Editing a nanobody against a MarR family regulator

The target is a bacterial DNA-binding transcriptional regulator of the MarR family: MTGWTFLSNHAHVLLAIFRDPTVRLRDVADSVGITERAAQAIVADLEAAGYLSHERVGRRNHYTVNPDGGFRHPAEAGRRIGDLLALFAGDTLRQPAPGPPQGA

The starting binder is a nanobody, numbered sequentially along its chain: AVQLQASGGGFVQPGGSLRLSCAASGFTDSDYAMGWFRQAPGKEREFVSYINTYIDYTYYADSVKGRFTISRDNSKNTVYLQMNSLRAEDTATYYCAKLSKLIVSVSESKYDYWGQGTQVTVSS

Structure prediction before any mutation:
Amino acid sequence: MTGWTFLSNHAHVLLAIFRDPTVRLRDVADSVGITERAAQAIVADLEAAGYLSHERVGRRNHYTVNPDGGFRHPAEAGRRIGDLLALFAGDTLRQPAPGPPQGA
Amino acid sequence: AVQLQASGGGFVQPGGSLRLSCAASGFTDSDYAMGWFRQAPGKEREFVSYINTYIDYTYYADSVKGRFTISRDNSKNTVYLQMNSLRAEDTATYYCAKLSKLIVSVSESKYDYWGQGTQVTVSS
């Protein structure tokens, strides 16, 4: 309908992995609405930039997500990717209110 | 040095509840990342739950999701694991562990500090 979204697929993939660090890449691709090959390329980009790493444990990748890296666009300077992750994390641990109040 | 003391284990009937505590000392950072692992006799140690206070994030293994809740005491460096609807397969030694960095990981190899463990036994 609108033809655009606020977040890129790099952000969607990072958020999907953040929510489940043992997720299968096939399931990430399905949830984001991209091919598995596209998801692999995005994961490679995220790893190259230091936001993500993985290790193989049995038949699954276990991902490690690093929230300390900065955003990549000059308009986003001064923010860490952890701020994006926190926006979509649960609110059981008190959080800043960066957008509209949730359950206030 | 960072020290972790896990406590709160015991004997409980199936369907019962226990609350584990992990008291942490030896660090001054206001934010931390910690997890719970467990090891049953003859089995590999497995991930149970994770908390990261910097990004306000918790995560649970599928086997405990909906039954266990990880939380913290805002005034102390203490993390809790509330275990409800306990089953025989939850019988294990439970260990708390801490990362030196605020990364998100379920892999035990990433955890730098480990407590002694506390025994949980679920039996009728």

Nothing here is measured in an experiment: the structures and the effects on binding are all computed predictions.

What does Y32F do in the binder's CDR1 loop, where Y32 has no lasting contact with the target? The predicted effect is neutral. F32 also stays clear of the target, so the missing hydroxyl probably has no role at the interface. The starting sequence remains the best design so far.

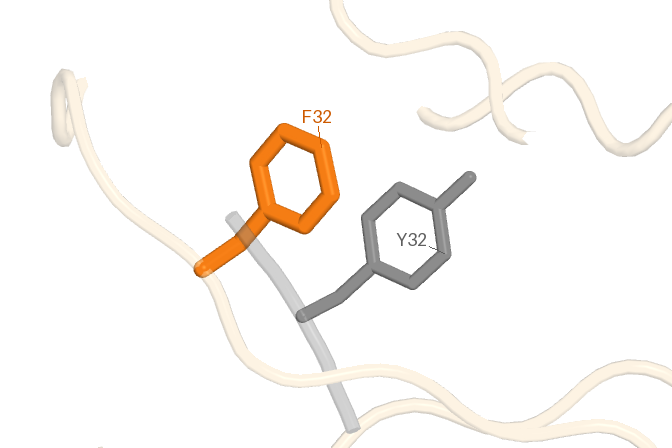
Y32F is shown with the old side chain in gray and the new in orange, while target residues, blue in the close-ups, are too distant to appear here. The close-ups each come from a single predicted structure, whose polar contacts are dashed; some don't hold up in repeat predictions, and the text doesn't count them.

In CDR3, binder S107 hydrogen-bonds to E55 on a target strand; how does S107Y fare? It underperforms badly in silico and is dropped. The binder can no longer be placed reliably on the target. A likely explanation is that tyrosine, although it keeps a hydroxyl, carries it on a ring too long and bulky for the spot that serine occupies.

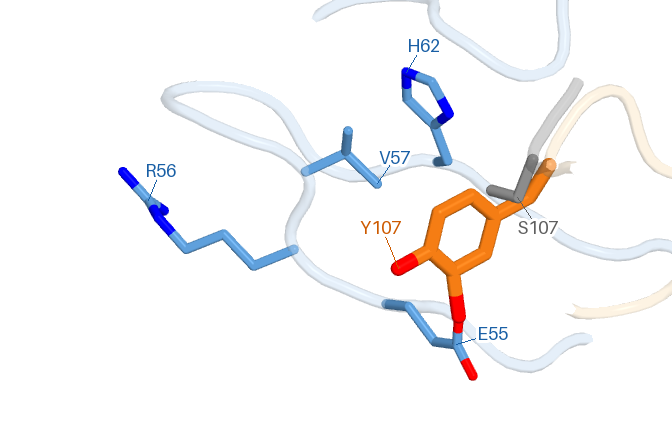
S107Y is shown beside target E55, R56, V57 and H62.

Binder S105, also in CDR3, rests against target T64 and hydrogen-bonds to it. What follows from S105P? The edit is computed to be strongly unfavorable and is discarded, with no dependable model of the complex. Proline has neither a hydroxyl nor a backbone NH, and it restricts the backbone, any of which could spoil the fit along the target strand.

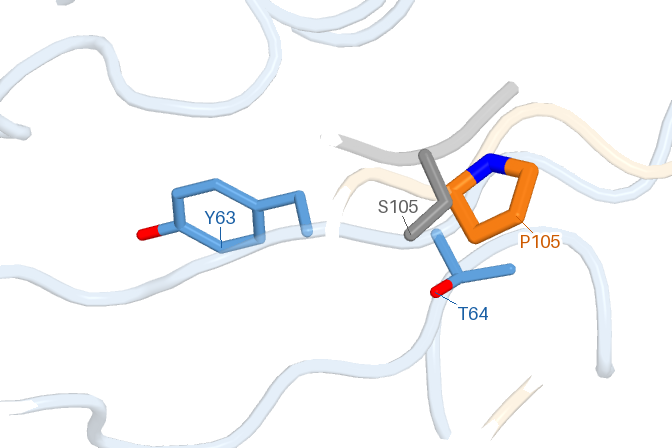
S105P appears with target Y63 and T64.

What happens when Y57L and I103P are made together? Binder Y57 in CDR2 touches target F18 and A89 and hydrogen-bonds to the F18 backbone, while binder I103 in CDR3 lies against target T64. The pair is predicted to diminish binding greatly and is not kept. No trustworthy arrangement of the complex emerges. Leucine may cover too little surface, or proline may distort CDR3, but this design cannot separate the two.

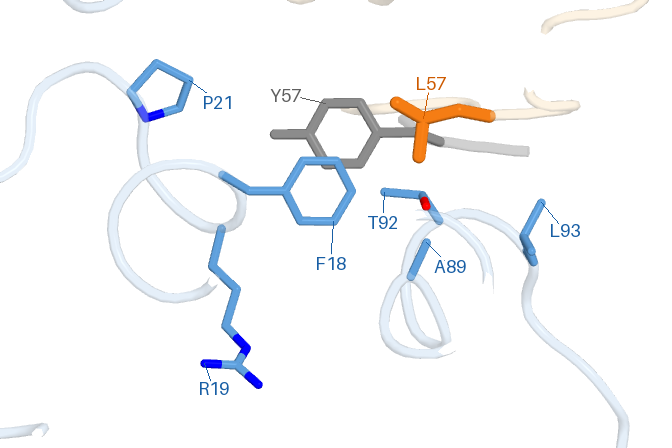
Y57L is drawn among target residues including F18, R19, P21 and A89.

In CDR2, binder T53 has no persistent target contact, and binder D56 only grazes target A89 and R94. How do T53L and D56A act together? Their predicted effect is negative, so both are left behind. A56 now meets target L93, but binder Y54 loses its contact with target P67, and binder V104 no longer nestles against target V65. The edits may shift the binder, gaining a peripheral contact at the expense of more central ones, though neither can be singled out.

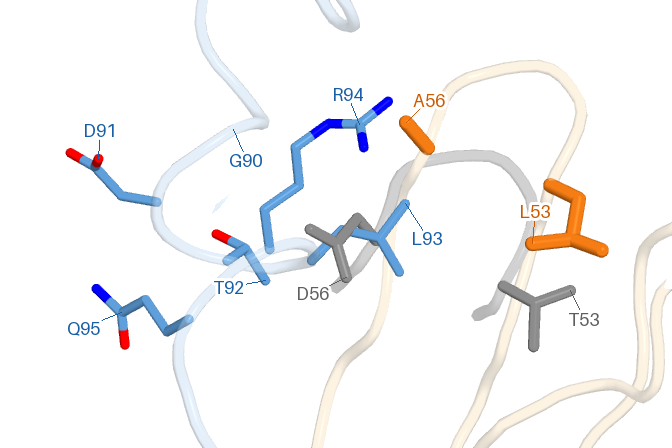
D56A and T53L are shown with the target stretch from G90 to Q95.

Binder S109 in CDR3 lies just within reach of target E55. What does S109K change? The design performs about the same in silico and is not adopted. K109 does form a salt bridge with E55. Such a pair may gain little overall, because both charges give up some contact with water and the long side chain loses freedom.

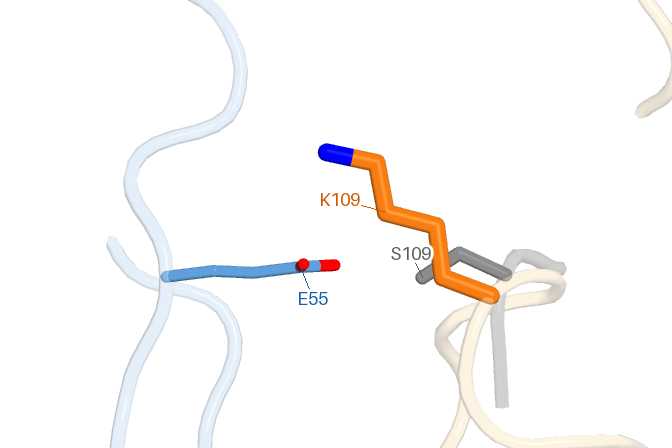
S109K is shown next to target E55.

Binder V104 in CDR3 sits against target F18 and V65, and its backbone hydrogen-bonds to that of V65. What is the effect of V104Y? It is computed to be highly unfavorable, and valine stays. The model gives no reliable placement of the binder. Plausibly, a large ring with a polar tip fits poorly at a nonpolar spot where the two backbones must come close.

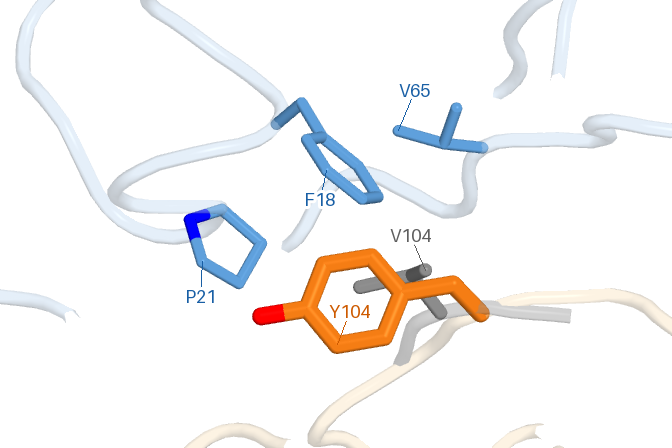
V104Y appears with target F18, P21 and V65.

How does S109R compare, again replacing the binder serine that skims target E55? Predicted binding is essentially unchanged, and serine is retained. Arginine forms a salt bridge with E55, as lysine does. With both positive side chains giving the same result, a charge pair here seems to offer little net benefit.

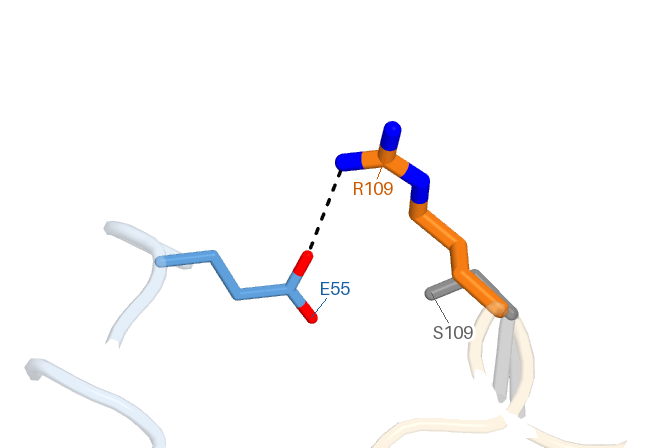
S109R is drawn alongside target E55.

What about D56F alone, at the binder position that lightly brushes target A89 and R94? The computed effect is neutral, and the edit is set aside. F56 makes only a glancing contact with A89. A hydrophobic ring generally helps when it is buried, and this position probably lies too near the rim for that.

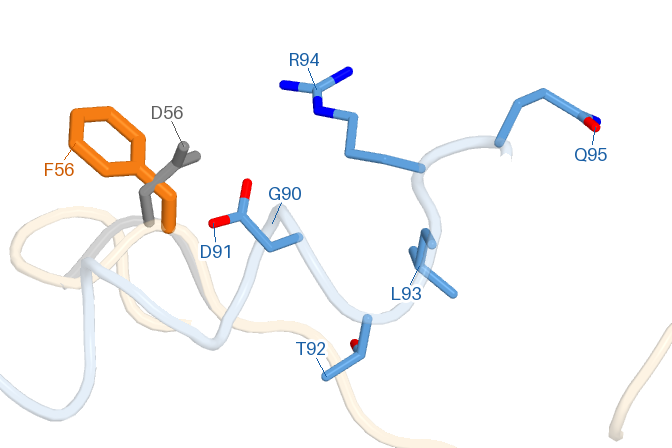
D56F is shown near target residues G90 through Q95.

What does V104G do, removing the binder side chain that lies against target F18 and V65? It is predicted to diminish binding sharply and is rejected. No convincing bound arrangement is found. Glycine could still make the backbone hydrogen bond, but it likely leaves a gap and loosens the loop. Together with V104Y, this suggests a narrow range of suitable sizes.

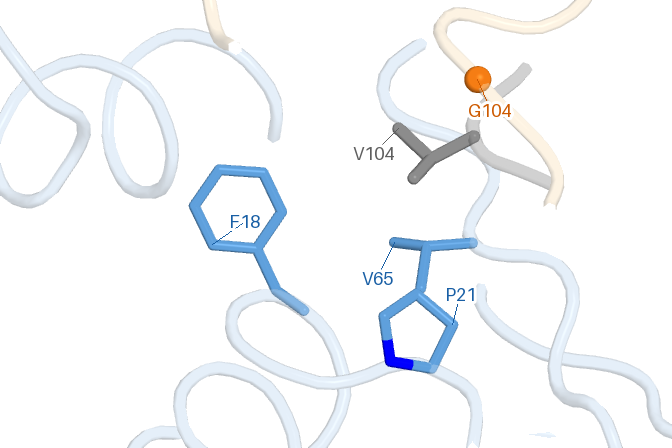
V104G is overlaid on the earlier design's pose, with target F18, P21 and V65.

Binder S105 both touches and hydrogen-bonds to target T64; what comes of S105T? This design outperforms the starting sequence in silico and becomes the best design so far. T105 makes the same contacts as serine, so these alone do not explain the gain. Threonine keeps the hydroxyl, and its branched side chain favors an extended backbone, which may steady CDR3 beside the target strand.

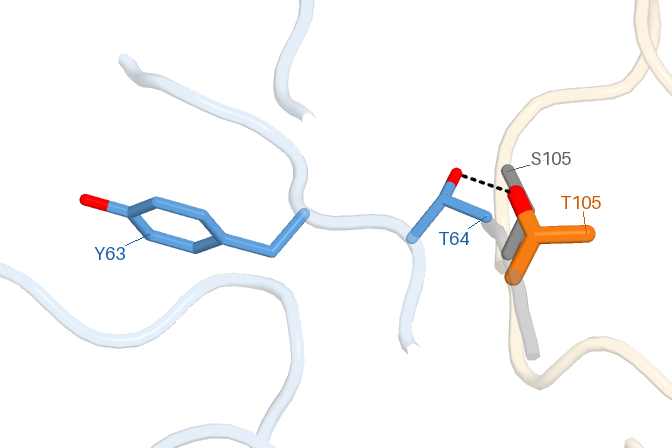
S105T appears beside target Y63 and T64.

With T105 in place, what do Y57F and V106I do together? Binder Y57 contacts target F18 and A89 and hydrogen-bonds to the F18 backbone, while binder V106 in CDR3 touches target P21 and H62. The pair is predicted to boost binding, and both edits are carried forward. F57 gives up the hydrogen bond, keeps its other contacts and adds target R19, while I106 adds target T22. Broader nonpolar contact may outweigh the lost bond, but neither edit can take the credit alone.

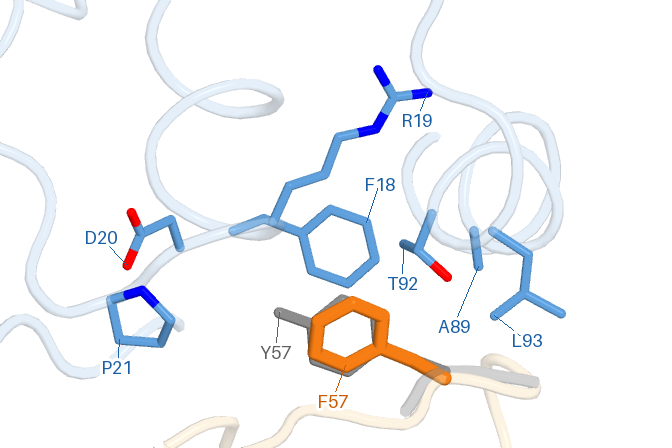
Y57F is shown with target residues including F18, R19, P21 and A89.

In CDR2, binder Y54 now lies against target P67 and G82, and binder I55 against target F18, G82 and A86. How does the combination of Y54D and I55S fare? It underperforms the best design so far by a wide margin in silico and is dropped. The binder's position becomes uncertain. Small polar side chains probably leave this largely nonpolar patch uncovered, and aspartate may also be repelled by target D83, though each edit's share is unknown.

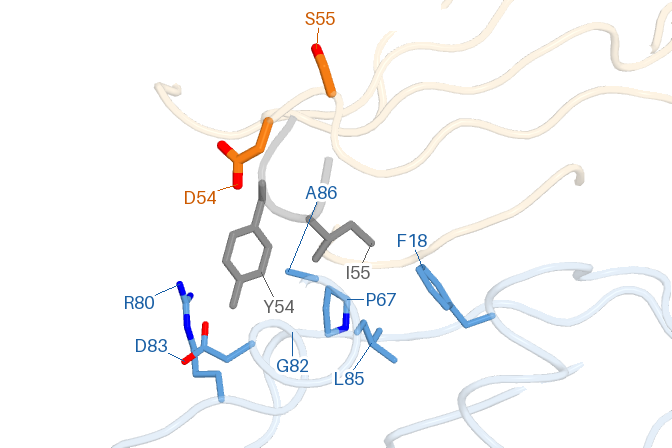
I55S and Y54D are overlaid on the earlier design's pose, near target F18, P67, G82, D83 and A86.

Binder L102 in CDR3 has only a faint contact with target P67. What does L102G do? The predicted effect is strongly negative, so leucine stays. G102 still grazes P67, binder S109 gains a hydrogen bond to target E55, and binder F57 loses contact with target R19. These small changes hardly account for so large a loss. Leucine may support the shape of CDR3, which glycine would make more flexible.

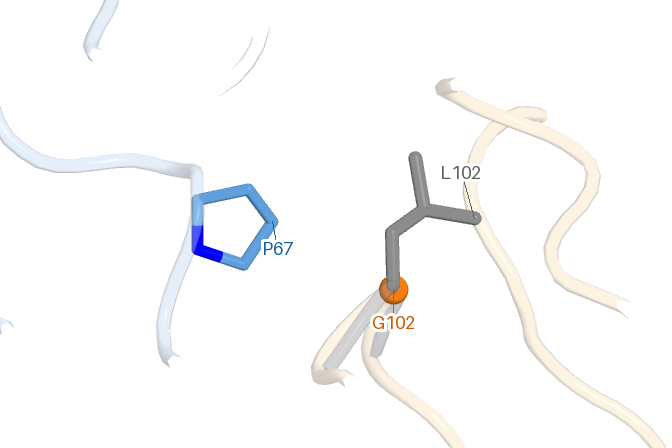
L102G is drawn with target P67.

What is the result of Y54F, which takes the hydroxyl off the binder ring resting on target P67 and G82? The edit is computed to be unfavorable and is not kept. F54 holds those contacts and adds target R80, so the contacts do not explain the decline. The hydroxyl may suit the polar edge of this patch, near target R80 and D83.

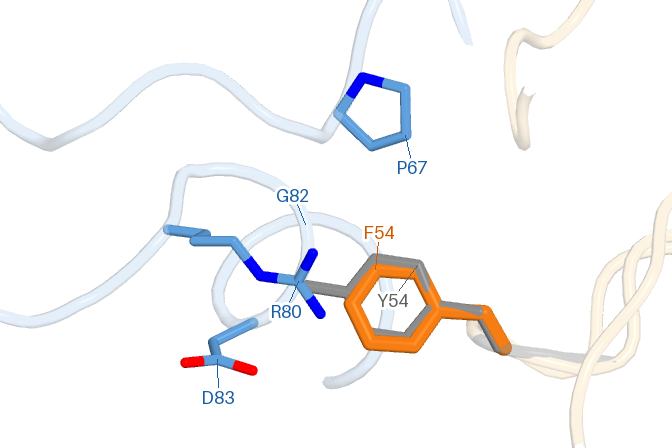
Y54F appears among target P67, R80, G82 and D83.

Binder F57 lies against target F18, R19 and A89; how does F57W compare? The two designs are about level in silico, and phenylalanine remains. W57 touches the same target residues. There seems to be room for a larger ring, but little further surface for it to use.

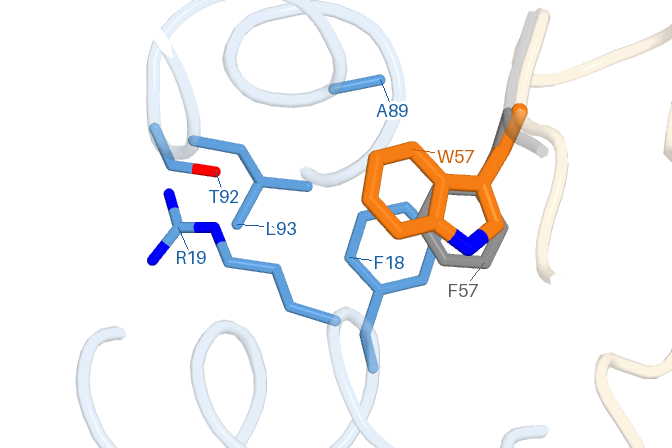
F57W is shown with target F18, R19, A89, T92 and L93.

What does I55L do, reshaping the binder side chain that meets target F18, G82 and A86? Its predicted effect is positive, and it joins the best design so far. L55 keeps F18 and G82 and trades A86 for target P67. New hydrogen bonds also link binder Y54 to target D83 and binder Y59 to target T22. Leucine is the same size as isoleucine but branches farther from the backbone, which may let CDR2 settle into a better fit.

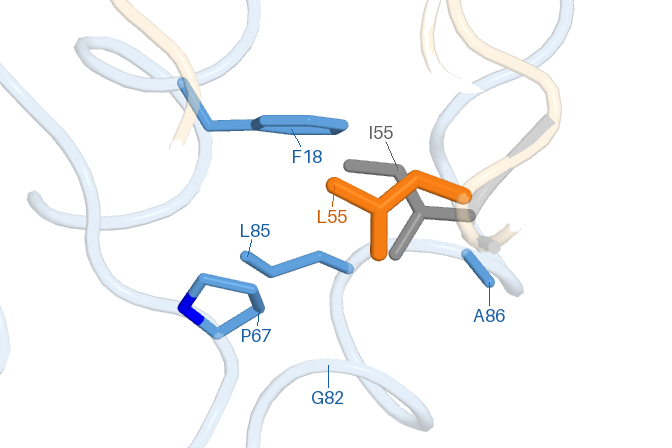
I55L is drawn among target F18, P67, G82, L85 and A86.

In the best design so far, binder F57 contacts target F18 and R19, and binder I106 contacts target H62. What happens with F57A and I106V together? They are predicted to diminish binding, and neither is kept. A57 reaches only F18, while V106 still meets H62. Binder Y59 loses its hydrogen bonds to target D20 and T22 and its packing against D20, instead touching F18 and bonding to its backbone. It may be drifting into space vacated by the ring, although a cost from I106V cannot be excluded.

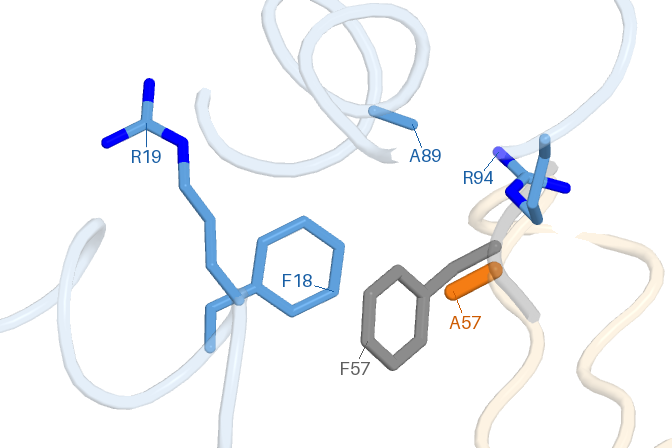
F57A appears with target F18, R19, A89 and R94.

Binder V104 still sits against target F18 and V65, with its backbone bonded to V65. How does V104F fare? It underperforms in silico, and valine is retained. F104 preserves those interactions and adds target P21, but binder F57 loses target R19, and binder Y59 loses its hydrogen bond to target T22. The ring seems to fit only by nudging CDR2 aside. Tyrosine, glycine and phenylalanine thus all point toward a compact nonpolar side chain here.

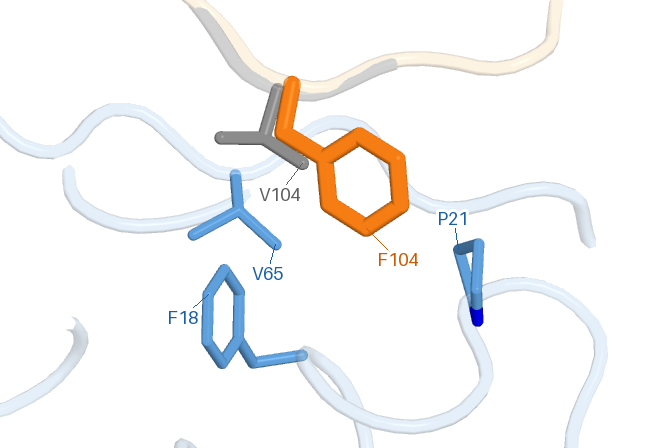
V104F is shown with target F18, P21 and V65, with the earlier binder overlaid on the new pose.

The best design overall carries I55L, Y57F, S105T and V106I. It far outperforms the starting design in silico, and its interface is predicted with confidence.

Its sequence is: AVQLQASGGGFVQPGGSLRLSCAASGFTDSDYAMGWFRQAPGKEREFVSYINTYLDFTYYADSVKGRFTISRDNSKNTVYLQMNSLRAEDTATYYCAKLSKLIVTISESKYDYWGQGTQVTVSS

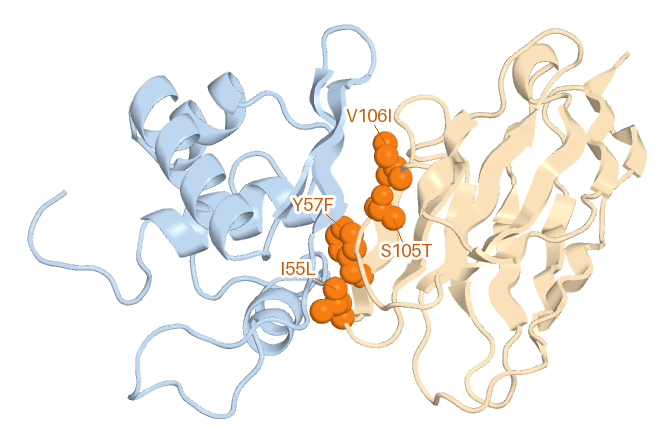
The whole final complex shows the target in pale blue and the binder in pale orange, with side chains that differ from the start as orange spheres.

The predictions favor a binder that engages this target through CDR2 and CDR3, which meet around target F18. In CDR2, they favor tyrosine at 54, with its ring on target P67 and G82 and a hydrogen bond to target D83, and leucine at 55, against target F18, P67 and G82. Binder position 57 suits an aromatic ring over target F18 and R19, with phenylalanine and tryptophan about equal. Binder Y59, never edited, covers target R19, D20 and P21 and hydrogen-bonds to D20 and T22.

In CDR3, the predictions favor compact, mostly branched side chains along the target's strands. Binder I103 and T105 rest on target T64, with T105 supplying a hydrogen bond. Binder V104 fits against target F18 and V65 and pairs with the V65 backbone, binder I106 meets target H62, and the small binder S107 hydrogen-bonds to target E55. Binder L102 appears worth keeping despite its slight contact.

On the binder, the predictions argue against large rings at 104 or 107, glycine at 102 or 104, proline in this stretch of CDR3, and small polar residues at 54 and 55 together. They show little to gain from phenylalanine at 32 or 56 or a positive charge at 109. What they reward is modest reshaping of side chains already on the target, in ways that preserve the contacts of their neighbors.